Interviewer: The binder covers a patch of helices, strands and loops on a bacterial serine aminopeptidase S33 domain-containing protein. It is a nanobody, and both chains are numbered sequentially.

The target is: MSSHTDKAPVIAGAEAWSHNGTKRVGALCIHGFTGNPSSMRGVAEAFAGAGYDVELPRLPGHGTAVSDMIPSRWSDWSFEVAAAYARLAARVDKVVVAGLSMGGSLTLWTALQQPSVSGIVCINPASQPQAEEMIEMVKGMLAEGTEVFPGIGSDIADPNEKESSYPETPLAPLVSMVEDGIKPMLSQYGSCKIPMLLITSKNDHVVDPATSDELAAQWGGPVERILLDRSFHVATQDYDKDFINESALAFAAKVTA

The starting binder is: QVQLVETGGGLVQAGGSLRLSCATSGFSIRSAAGGWYRQAPGKERELVASILSSSLIKYADSVKGRFTISRDNAKNTISLEMNSLKPDDTAVYYCNIQGVGSGGLQNWGQGTQVTVSS

Here is the predicted structure of the unmutated complex.
């Protein structure tokens, strides 16, 4: 396992966040690829306000500068998530995990590693590998010495909201997310019995909403589905953000009862 | 909403040329891989050409040397110059874009018919 160290200062609002609660139940909240804790802060604060212990880690290479993210890999991100899980598990009786996009991938991964997780909330998760042709073209760019590509931008319907994410996509981390993270999980989804709340934006322009149908069919435990009509990919900062928070809390109360 | 609109199809005699254009809106192609696919009746959709940059272009073997894919990021368009057309090139041609990022969503146009007569 390689050790990763960020060199640039943390962007204002992108700090990791934690909260000591009263309920003996913890919520682990995980942000997505090129993003930072700000995209999951509202979800984390909703859990905290309901009395949960909360961990919202800042993933290595995220929330500082894309130059810090370029050398980071799935193993760095999953190590940080496992550490945050261990901190919660040490101080509470039950843990739920919630994640957006690649944070959804890391949420699925955590459920596969930690069978004692009470439930997971996946919000527009990256659950299926991208097309092999795309990954091979990205590897072609890397072979030519290109490290970043113009970012796809924020996918938020509400014009008053802005995602704090890198304007560039780091290419080697993208390959790692697919090959080290998502692909190895495919054969394991069916073995996990942990209840899932699967929240899918009908108009997600980043992750194909149809992949949520694939995930629901593959998953071995109960799946509750919510389809969002108004929000785009970064749904936690979009028109349905309050509904997402309410739904995540209701689900968590049910699976930790 | 992402929309892709293909133009430039039609009927052409073998040996002729056509230029297809794909106008995109709702998504910046500067962040995407672009491509052209085709589907003849009763056959699977197949890749014709894809472009990530001016130096990273892939062509199907059947079209190499005859077709040229290009992109204009300022106009948000992807184009396919088709020369030395053959009857076997007859198909519906579809424009495709896929963002280079954390998701794998592909966006497709409705297609434009190319018919090559001998």
């Amino acid at each position: 396992m390689s050790s990763h160290t960020d060199k640039a200062p943390v962007i204002a609002g992108a700090e990791a966040w934690s909260h000591n609660g009263t309920k003996r139940v913890g919520a682990l909240c995980i942000h997505g690829f090129t993003g930072n804790p700000s995209s999951m802060r509202g979800v984390a604060e909703a859990f905290a306000g309901a009395g949960y212990d909360v961990e919202l880690p800042r993933l290595p290479g995220h929330g500082t500068a894309v130059s810090d993210m370029i050398p980071s890999r799935w193993s760095d991100w999953s190590f940080e998530v496992a550490a945050a899980y261990a901190r919660l598990a040490a101080r509470v009786d039950k843990v739920v995990v919630a994640g957006l996009s690649m944070g959804g991938s890391l949420t699925l991964w955590t459920a596969l590693q930690q069978p004692s997780v009470s439930g997971i909330v996946c919000i527009n998760p990256a659950s299926q590998p991208q097309a092999e042709e795309m990954i091979e073209m990205v590897k072609g760019m890397l072979a030519e010495g290109t490290e970043v590509f113009p970012g796809i931008g924020s996918d938020i319907a509400d014009p008053n909201e802005k995602e704090s994410s890198y304007p560039e996509t780091p290419l080697a981390p993208l390959v790692s997310m697919v090959e080290d993270g998502i692909k190895p999980m495919l054969s394991q989804y069916g073995s996990c019995k942990i209840p899932m709340l699967l929240i899918t934006s009908k108009n997600d322009h980043v992750v194909d909403p149809a992949t949520s149908d694939e995930l629901a069919a593959q998953w071995g435990g109960p799946v509750e589905r919510i389809l969002l009509d108004r929000s785009f990919h970064v749904a936690t900062q979009d028109y349905d953000k309050d509904f997402i928070n309410e739904s995540a809390l209701a689900f968590a109360a049910k699976v930790t009862a | 909403q992402v929309q892709l609109v293909e133009t430039g199809g039609g009927l052409v005699q073998a040996g002729g040329s056509l230029r297809l254009s794909c106008a995109t809106s709702g998504f910046s192609i500067r962040s995407a891989a672009g491509g052209w696919y085709r589907q003849a009746p009763g056959k699977e959709r197949e890749l014709v050409a894809s472009i990530l940059s001016s130096s990273l272009i892939k062509y199907a073997d059947s079209v190499k040397g005859r077709f040229t894919i290009s992109r204009d990021n300022a106009k948000n368009t992807i184009s396919l110059e088709m020369n030395s057309l053959k009857p076997d090139d007859t198909a519906v041609y579809y424009c495709n874009i896929q963002g280079v990022g954390s998701g794998g969503l592909q966006n497709w146009g409705q297609g434009t018919q190319v018919t090559v007569s001998s």

How do they meet?

Designer: The binder's CDR1 lies against the target's Pro150 to Ile152. CDR2 covers a helix bearing Met137, Met141 and Glu144, and CDR3 reaches Gln130 and the loop around Val206. Every structure and outcome here is computed, and none is measured.

Interviewer: The first trial changes the binder's Ser102 to Thr and Gly103 to Phe. Is that a gain or a loss for binding?

Designer: A predicted gain, and this becomes the parent sequence, the one later swaps build on. Gly103 only grazes the target, whereas Phe103 rests against its Gln130, Met177, Val178, Ile182 and Val207 and forms backbone hydrogen bonds with Val206 and Asp208. Thr102 keeps a backbone bond to Gln130 and trades the target's Phe33 and Met177 for Ile152 and Val206. Binder residues 100 and 101 lose backbone bonds. A ring filling a greasy hollow plausibly helps, but neither swap is tested alone.

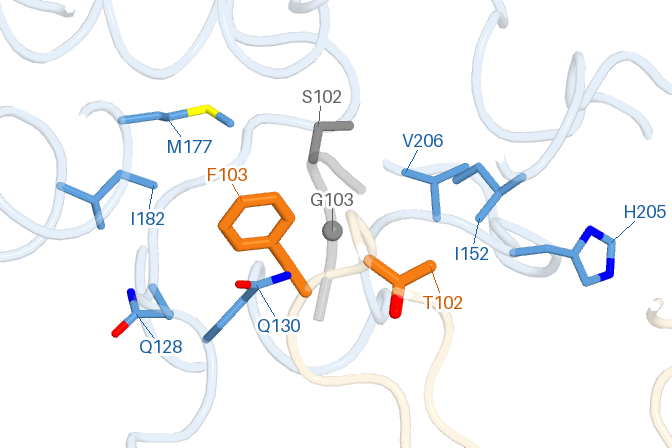
Ser102 to Thr and Gly103 to Phe near the target's Gln130, Met177, Ile182 and Val206, with old side chains gray, new ones orange and target residues blue. The close-ups each come from a single predicted structure, whose polar contacts are dashed; the text counts only contacts that most of the models share.

Interviewer: What does Ser31 to Asn do to affinity?

Designer: It lowers the predicted affinity. Ser31 hydrogen-bonds to the target backbone at Pro150 and Gly151 and touches Ile152. Asn lies against Phe149 and Pro150 but keeps only the Gly151 bond. A short hydroxyl seems to fit this backbone better than a longer amide.

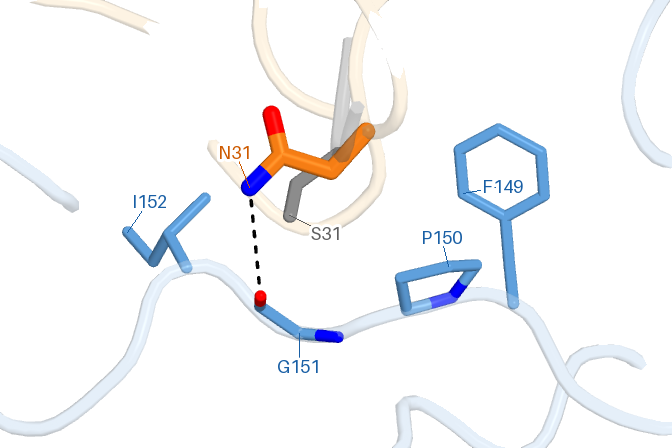
Ser31 to Asn beside the target's Phe149, Pro150, Gly151 and Ile152.

Interviewer: Is Thr102 to Met worth pursuing?

Designer: No, it is expected to bind worse. Met keeps the backbone bond to the target's Gln130 and the contact with Ile152, but loses Val206. Although the binder's Phe27 picks up Ile152, a long, flexible chain may sit less snugly here than compact threonine.

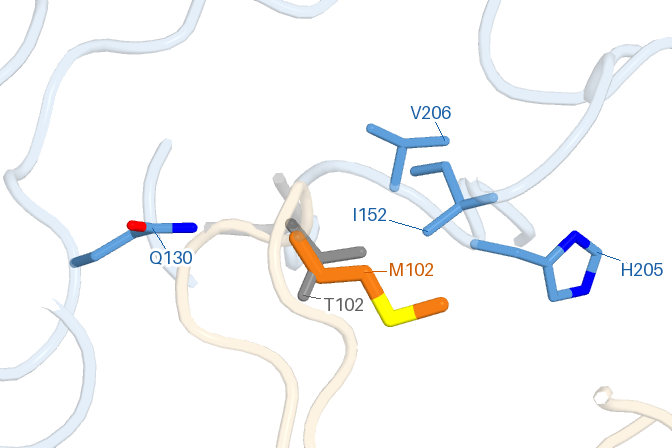
Thr102 to Met with the target's Gln130, Ile152 and Val206.

Interviewer: Do Phe27 to Tyr and Ser31 to Arg together make a gain or a loss?

Designer: A loss, in the model. Phe27 only brushes the target's Ile152, and Tyr has no stable contact. Arg31 skims Phe149 through Ile152 without either of serine's hydrogen bonds. Those missing bonds are a likely cause, though the tyrosine may contribute.

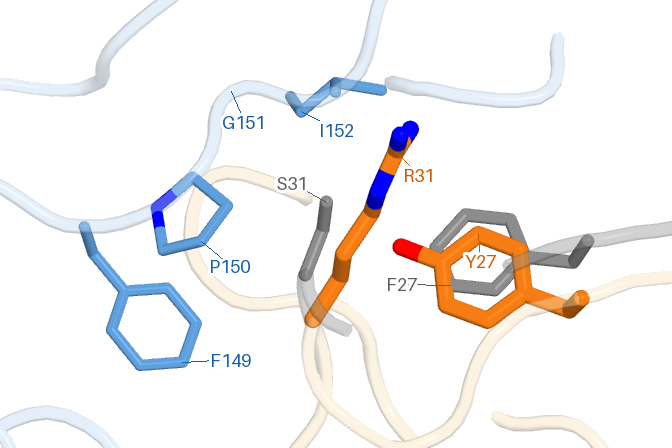
Phe27 to Tyr and Ser31 to Arg near the target's Phe149 through Ile152.

Interviewer: What happens to affinity with Ser31 to His and Gly104 to Ala?

Designer: The computed affinity falls sharply. In the parent sequence, Ser31 bonds to the target backbone and Gly104 just reaches the target's Asp208. The variant cannot be placed reliably, so there are no new contacts to explain the drop or divide the blame.

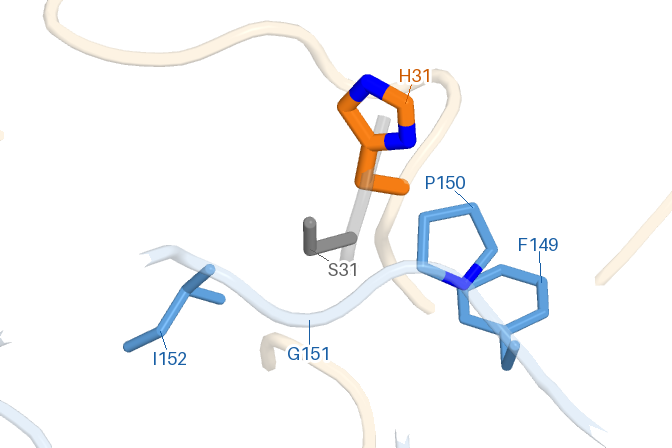
Ser31 to His with the target's Pro150, Gly151 and Ile152.

Interviewer: Is Thr102 to Pro worth taking further?

Designer: No, it is predicted to bind far worse. Thr102 bonds through its backbone to the target's Gln130 and nestles against Ile152 and Val206, while the proline variant finds no trustworthy position. Proline removes a backbone NH and restricts the chain's shape, either of which could upset CDR3.

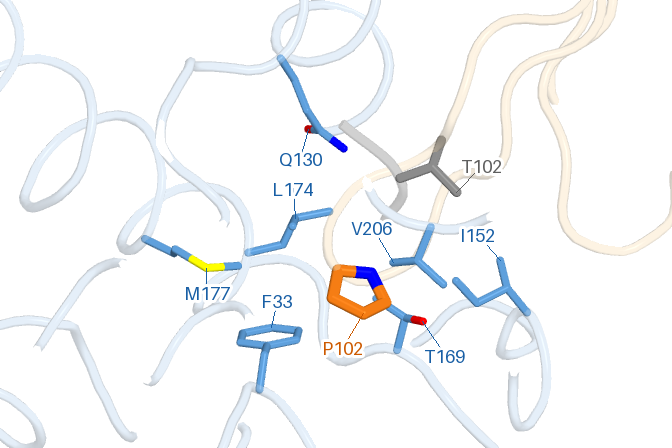
Thr102 to Pro, laid onto the earlier design's pose, among the target's Gln130, Ile152 and Val206.

Interviewer: How would you call Ser31 to Gly with Gly101 to His, gain or loss?

Designer: A large predicted loss. Gly31 has no hydroxyl, and the bonds to the target's Pro150 and Gly151 disappear. His101 leans on Ile152, which glycine only grazes, while the binder's Thr102 loses that contact. Histidine may displace its neighbour, but the two effects cannot be separated.

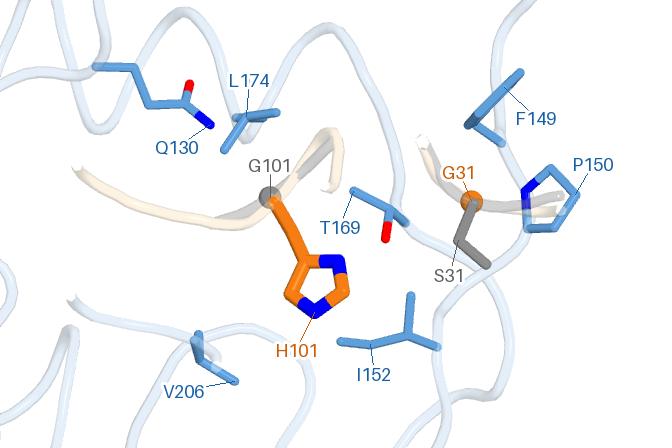
Ser31 to Gly and Gly101 to His around the target's Pro150, Ile152 and Thr169.

Interviewer: What does Leu105 to Val do to affinity?

Designer: It raises the modelled affinity, so Val105 joins the parent sequence. Both side chains lie along the target's His205, Val206, Val207 and Asp208, so the contacts don't explain the gain. Valine favors an extended backbone and might steady CDR3, but that is conjecture.

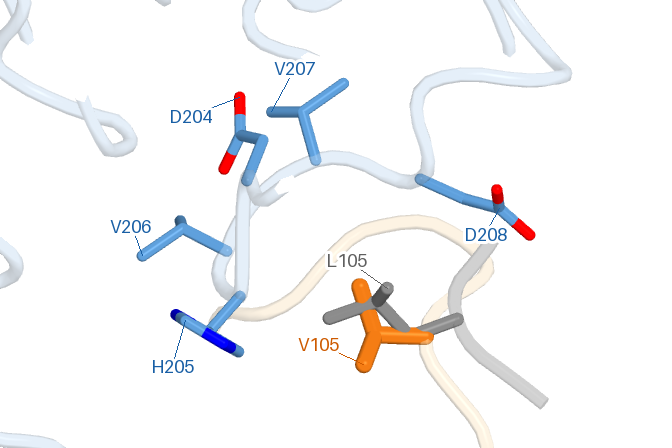
Leu105 to Val along the target's His205 through Asp208.

Interviewer: Is Ser54 to Pro worth pursuing?

Designer: Not for binding, which is predicted to stay about the same. Neither residue makes lasting contact with the target, and CDR2 apparently tolerates the ring. Ser54 stays.

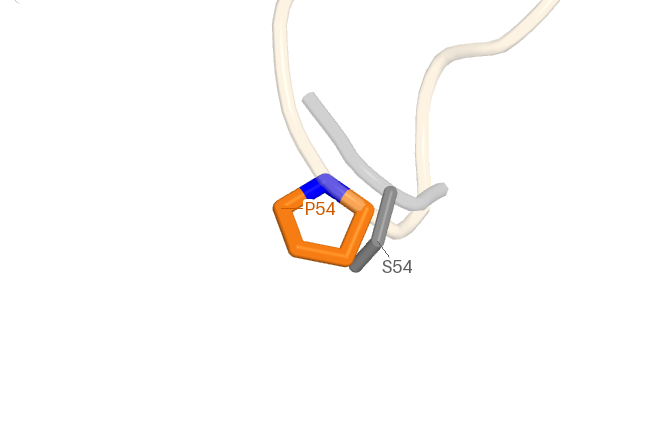
Ser54 to Pro, with no target residue close enough to be drawn.

Interviewer: Is Leu56 to Asn with Gly104 to Tyr a gain or a loss?

Designer: A computed loss. Leu56 sits on the target helix at Gly140, Met141 and Glu144, which the polar Asn hardly reaches. Tyr104 goes well beyond glycine's faint contact, bonding to the backbone of Asp204 and resting on His205, Val206 and Asp208. Losing the nonpolar cover on the helix may outweigh that, or the tyrosine may carry its own cost.

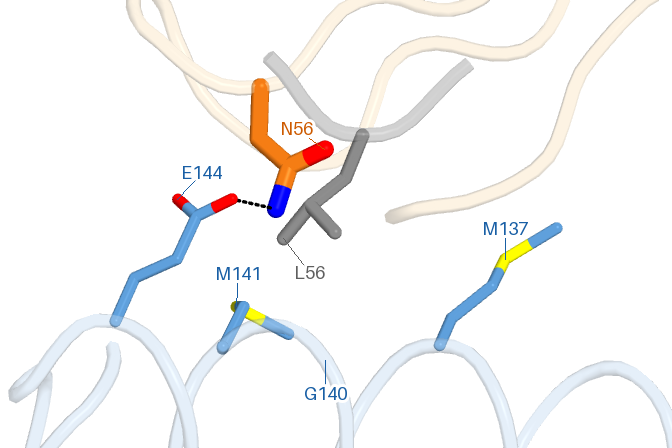
Leu56 to Asn against the target's Gly140, Met141 and Glu144.

Interviewer: How does Ser55 to Thr affect affinity?

Designer: The predicted affinity holds steady, and Ser55 remains. Both residues offer a hydroxyl that hydrogen-bonds to the target's Glu144, and the extra methyl seems to add nothing.

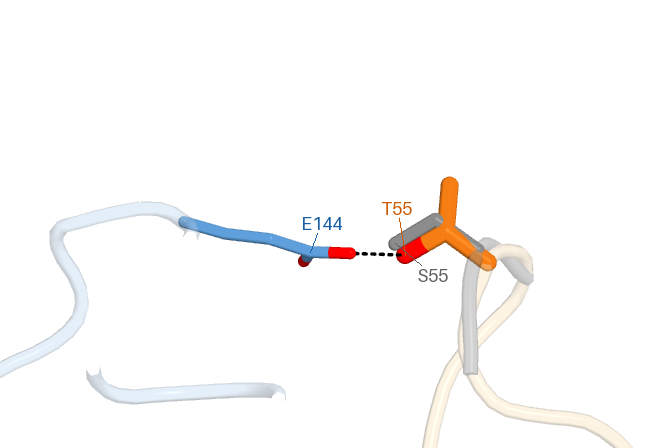
Ser55 to Thr beside the target's Glu144.

Interviewer: Is Leu56 to Ile with Gly101 to Asp worth pursuing?

Designer: Yes, it is expected to bind better, and both swaps enter the parent sequence. Ile56 keeps leucine's contacts and adds the target's Met137, while the binder's Ser53 now meets Met141. Where Gly101 only brushes the surface, Asp101 lies against the target's Ile152 and Thr169, hydrogen-bonding to the backbone of the first and also to the second. Fuller packing and new polar anchors could each help, and neither is isolated.

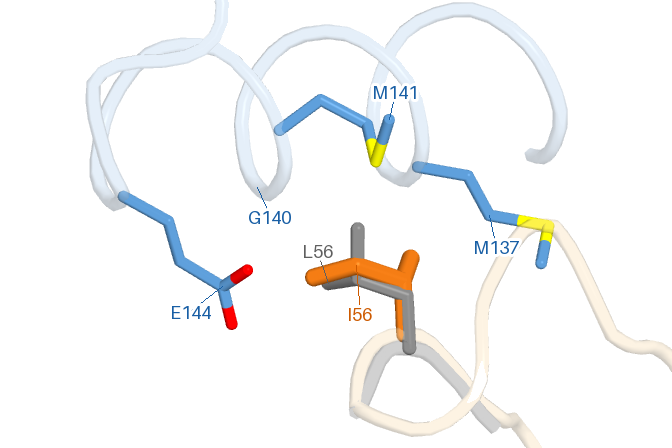
Leu56 to Ile with the target's Met137, Gly140, Met141 and Glu144.

Interviewer: Would you judge Thr102 to Ile a gain or a loss?

Designer: A large loss, as modelled. Ile still touches the target's Ile152 and Val206, but the backbone bond to Gln130 goes. So do the binder's Asp101 bond to Ile152 and contacts made by Ser31 and Ser53. Isoleucine branches like threonine but is bigger and has no hydroxyl, so alongside Met and Pro it suggests this position needs something small and polar.

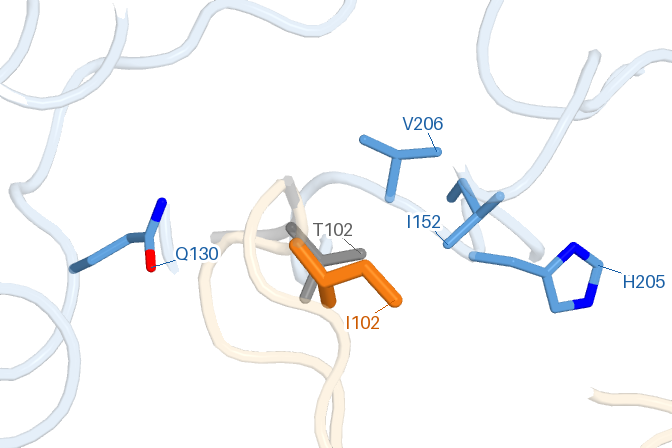
Thr102 to Ile among the target's Gln130, Ile152 and Val206.

Interviewer: What do Ser50 to Gln and Leu52 to Phe do to affinity?

Designer: They lower it steeply in the prediction. Gln50 gives up serine's contact with the target's Met137 and scarcely reaches Glu133. Leu52 fits among Met137, Val138, Met141 and Phe149, whereas Phe keeps only Met137 and adds Glu133. Over in CDR1, Ser31 loses both hydrogen bonds. The added bulk may shift the whole binder, though either swap could be responsible.

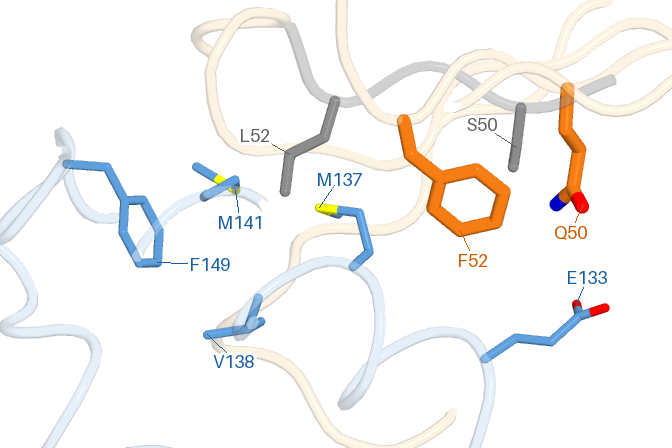
Ser50 to Gln and Leu52 to Phe near the target's Glu133, Met137, Met141 and Phe149.

Interviewer: Is Ser31 to Asn worth pursuing in the present parent sequence?

Designer: No, it is again predicted to bind worse. Asn touches the target's Pro150, Gly151 and Ile152 but makes neither of serine's hydrogen bonds, which supports the idea that closeness alone is not enough here.

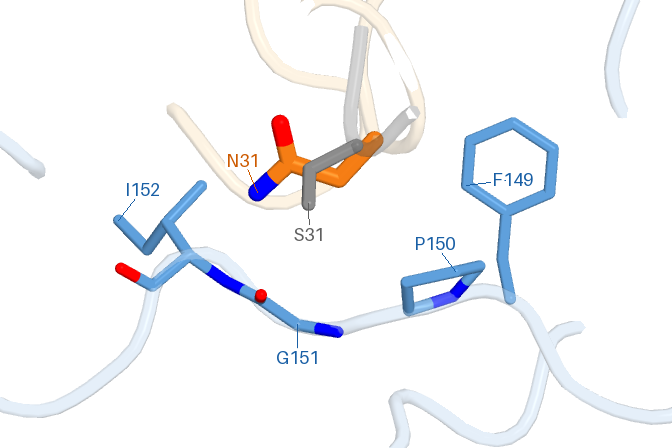
Ser31 to Asn next to the target's Pro150, Gly151 and Ile152.

Interviewer: And Leu52 to Ile, gain or loss?

Designer: Seemingly neither, a wash in the computed binding, so Leu52 stays. Ile keeps the target's Met137, Met141 and Phe149 but misses Val138. Elsewhere, the binder's Phe103 gains Leu174 and Ser53 loses Met141. An aliphatic side chain of the same size appears to serve about equally well.

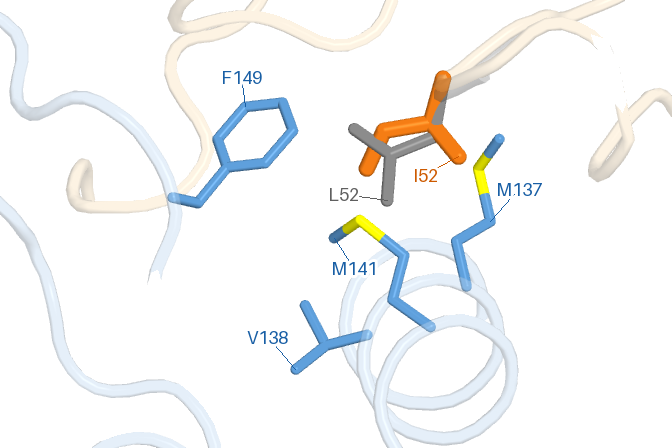
Leu52 to Ile among the target's Met137, Val138, Met141 and Phe149.

Interviewer: Which design comes out best overall?

Designer: The one carrying Leu56 to Ile, Gly101 to Asp, Ser102 to Thr, Gly103 to Phe and Leu105 to Val. It is predicted to bind far better than the start, with a confidently modelled interface.

Its sequence is: QVQLVETGGGLVQAGGSLRLSCATSGFSIRSAAGGWYRQAPGKERELVASILSSSIIKYADSVKGRFTISRDNAKNTISLEMNSLKPDDTAVYYCNIQGVDTFGVQNWGQGTQVTVSS

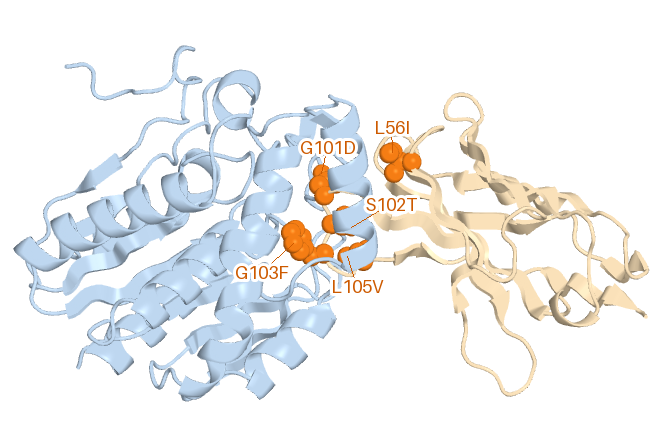
The whole final complex, with the target pale blue, the binder pale orange and the side chains that differ from the start as orange spheres.

Interviewer: So what does this target want from a binder?

Designer: The predictions favor nonpolar packing held in place by short polar side chains. In CDR3, that means Phe103 against the target's Met177, Val178 and Ile182, Thr102 between Ile152 and Val206, Asp101 bonding to Ile152 and Thr169, and Val105 along the His205 loop. Of those, only valine's benefit is shown alone. In CDR2, they favor medium aliphatic side chains at 52 and 56 over the target's methionines, and Ser or Thr at 55 facing Glu144. In CDR1, they favor Ser31 bonding to the target backbone, since every variant replacing it fares worse.

They argue against Met, Ile or Pro at binder position 102 and, less certainly because the swaps come in pairs, against extra bulk at 50 and 52 or a polar residue at 56. Added contacts seem to count for little when the existing hydrogen bonds are lost.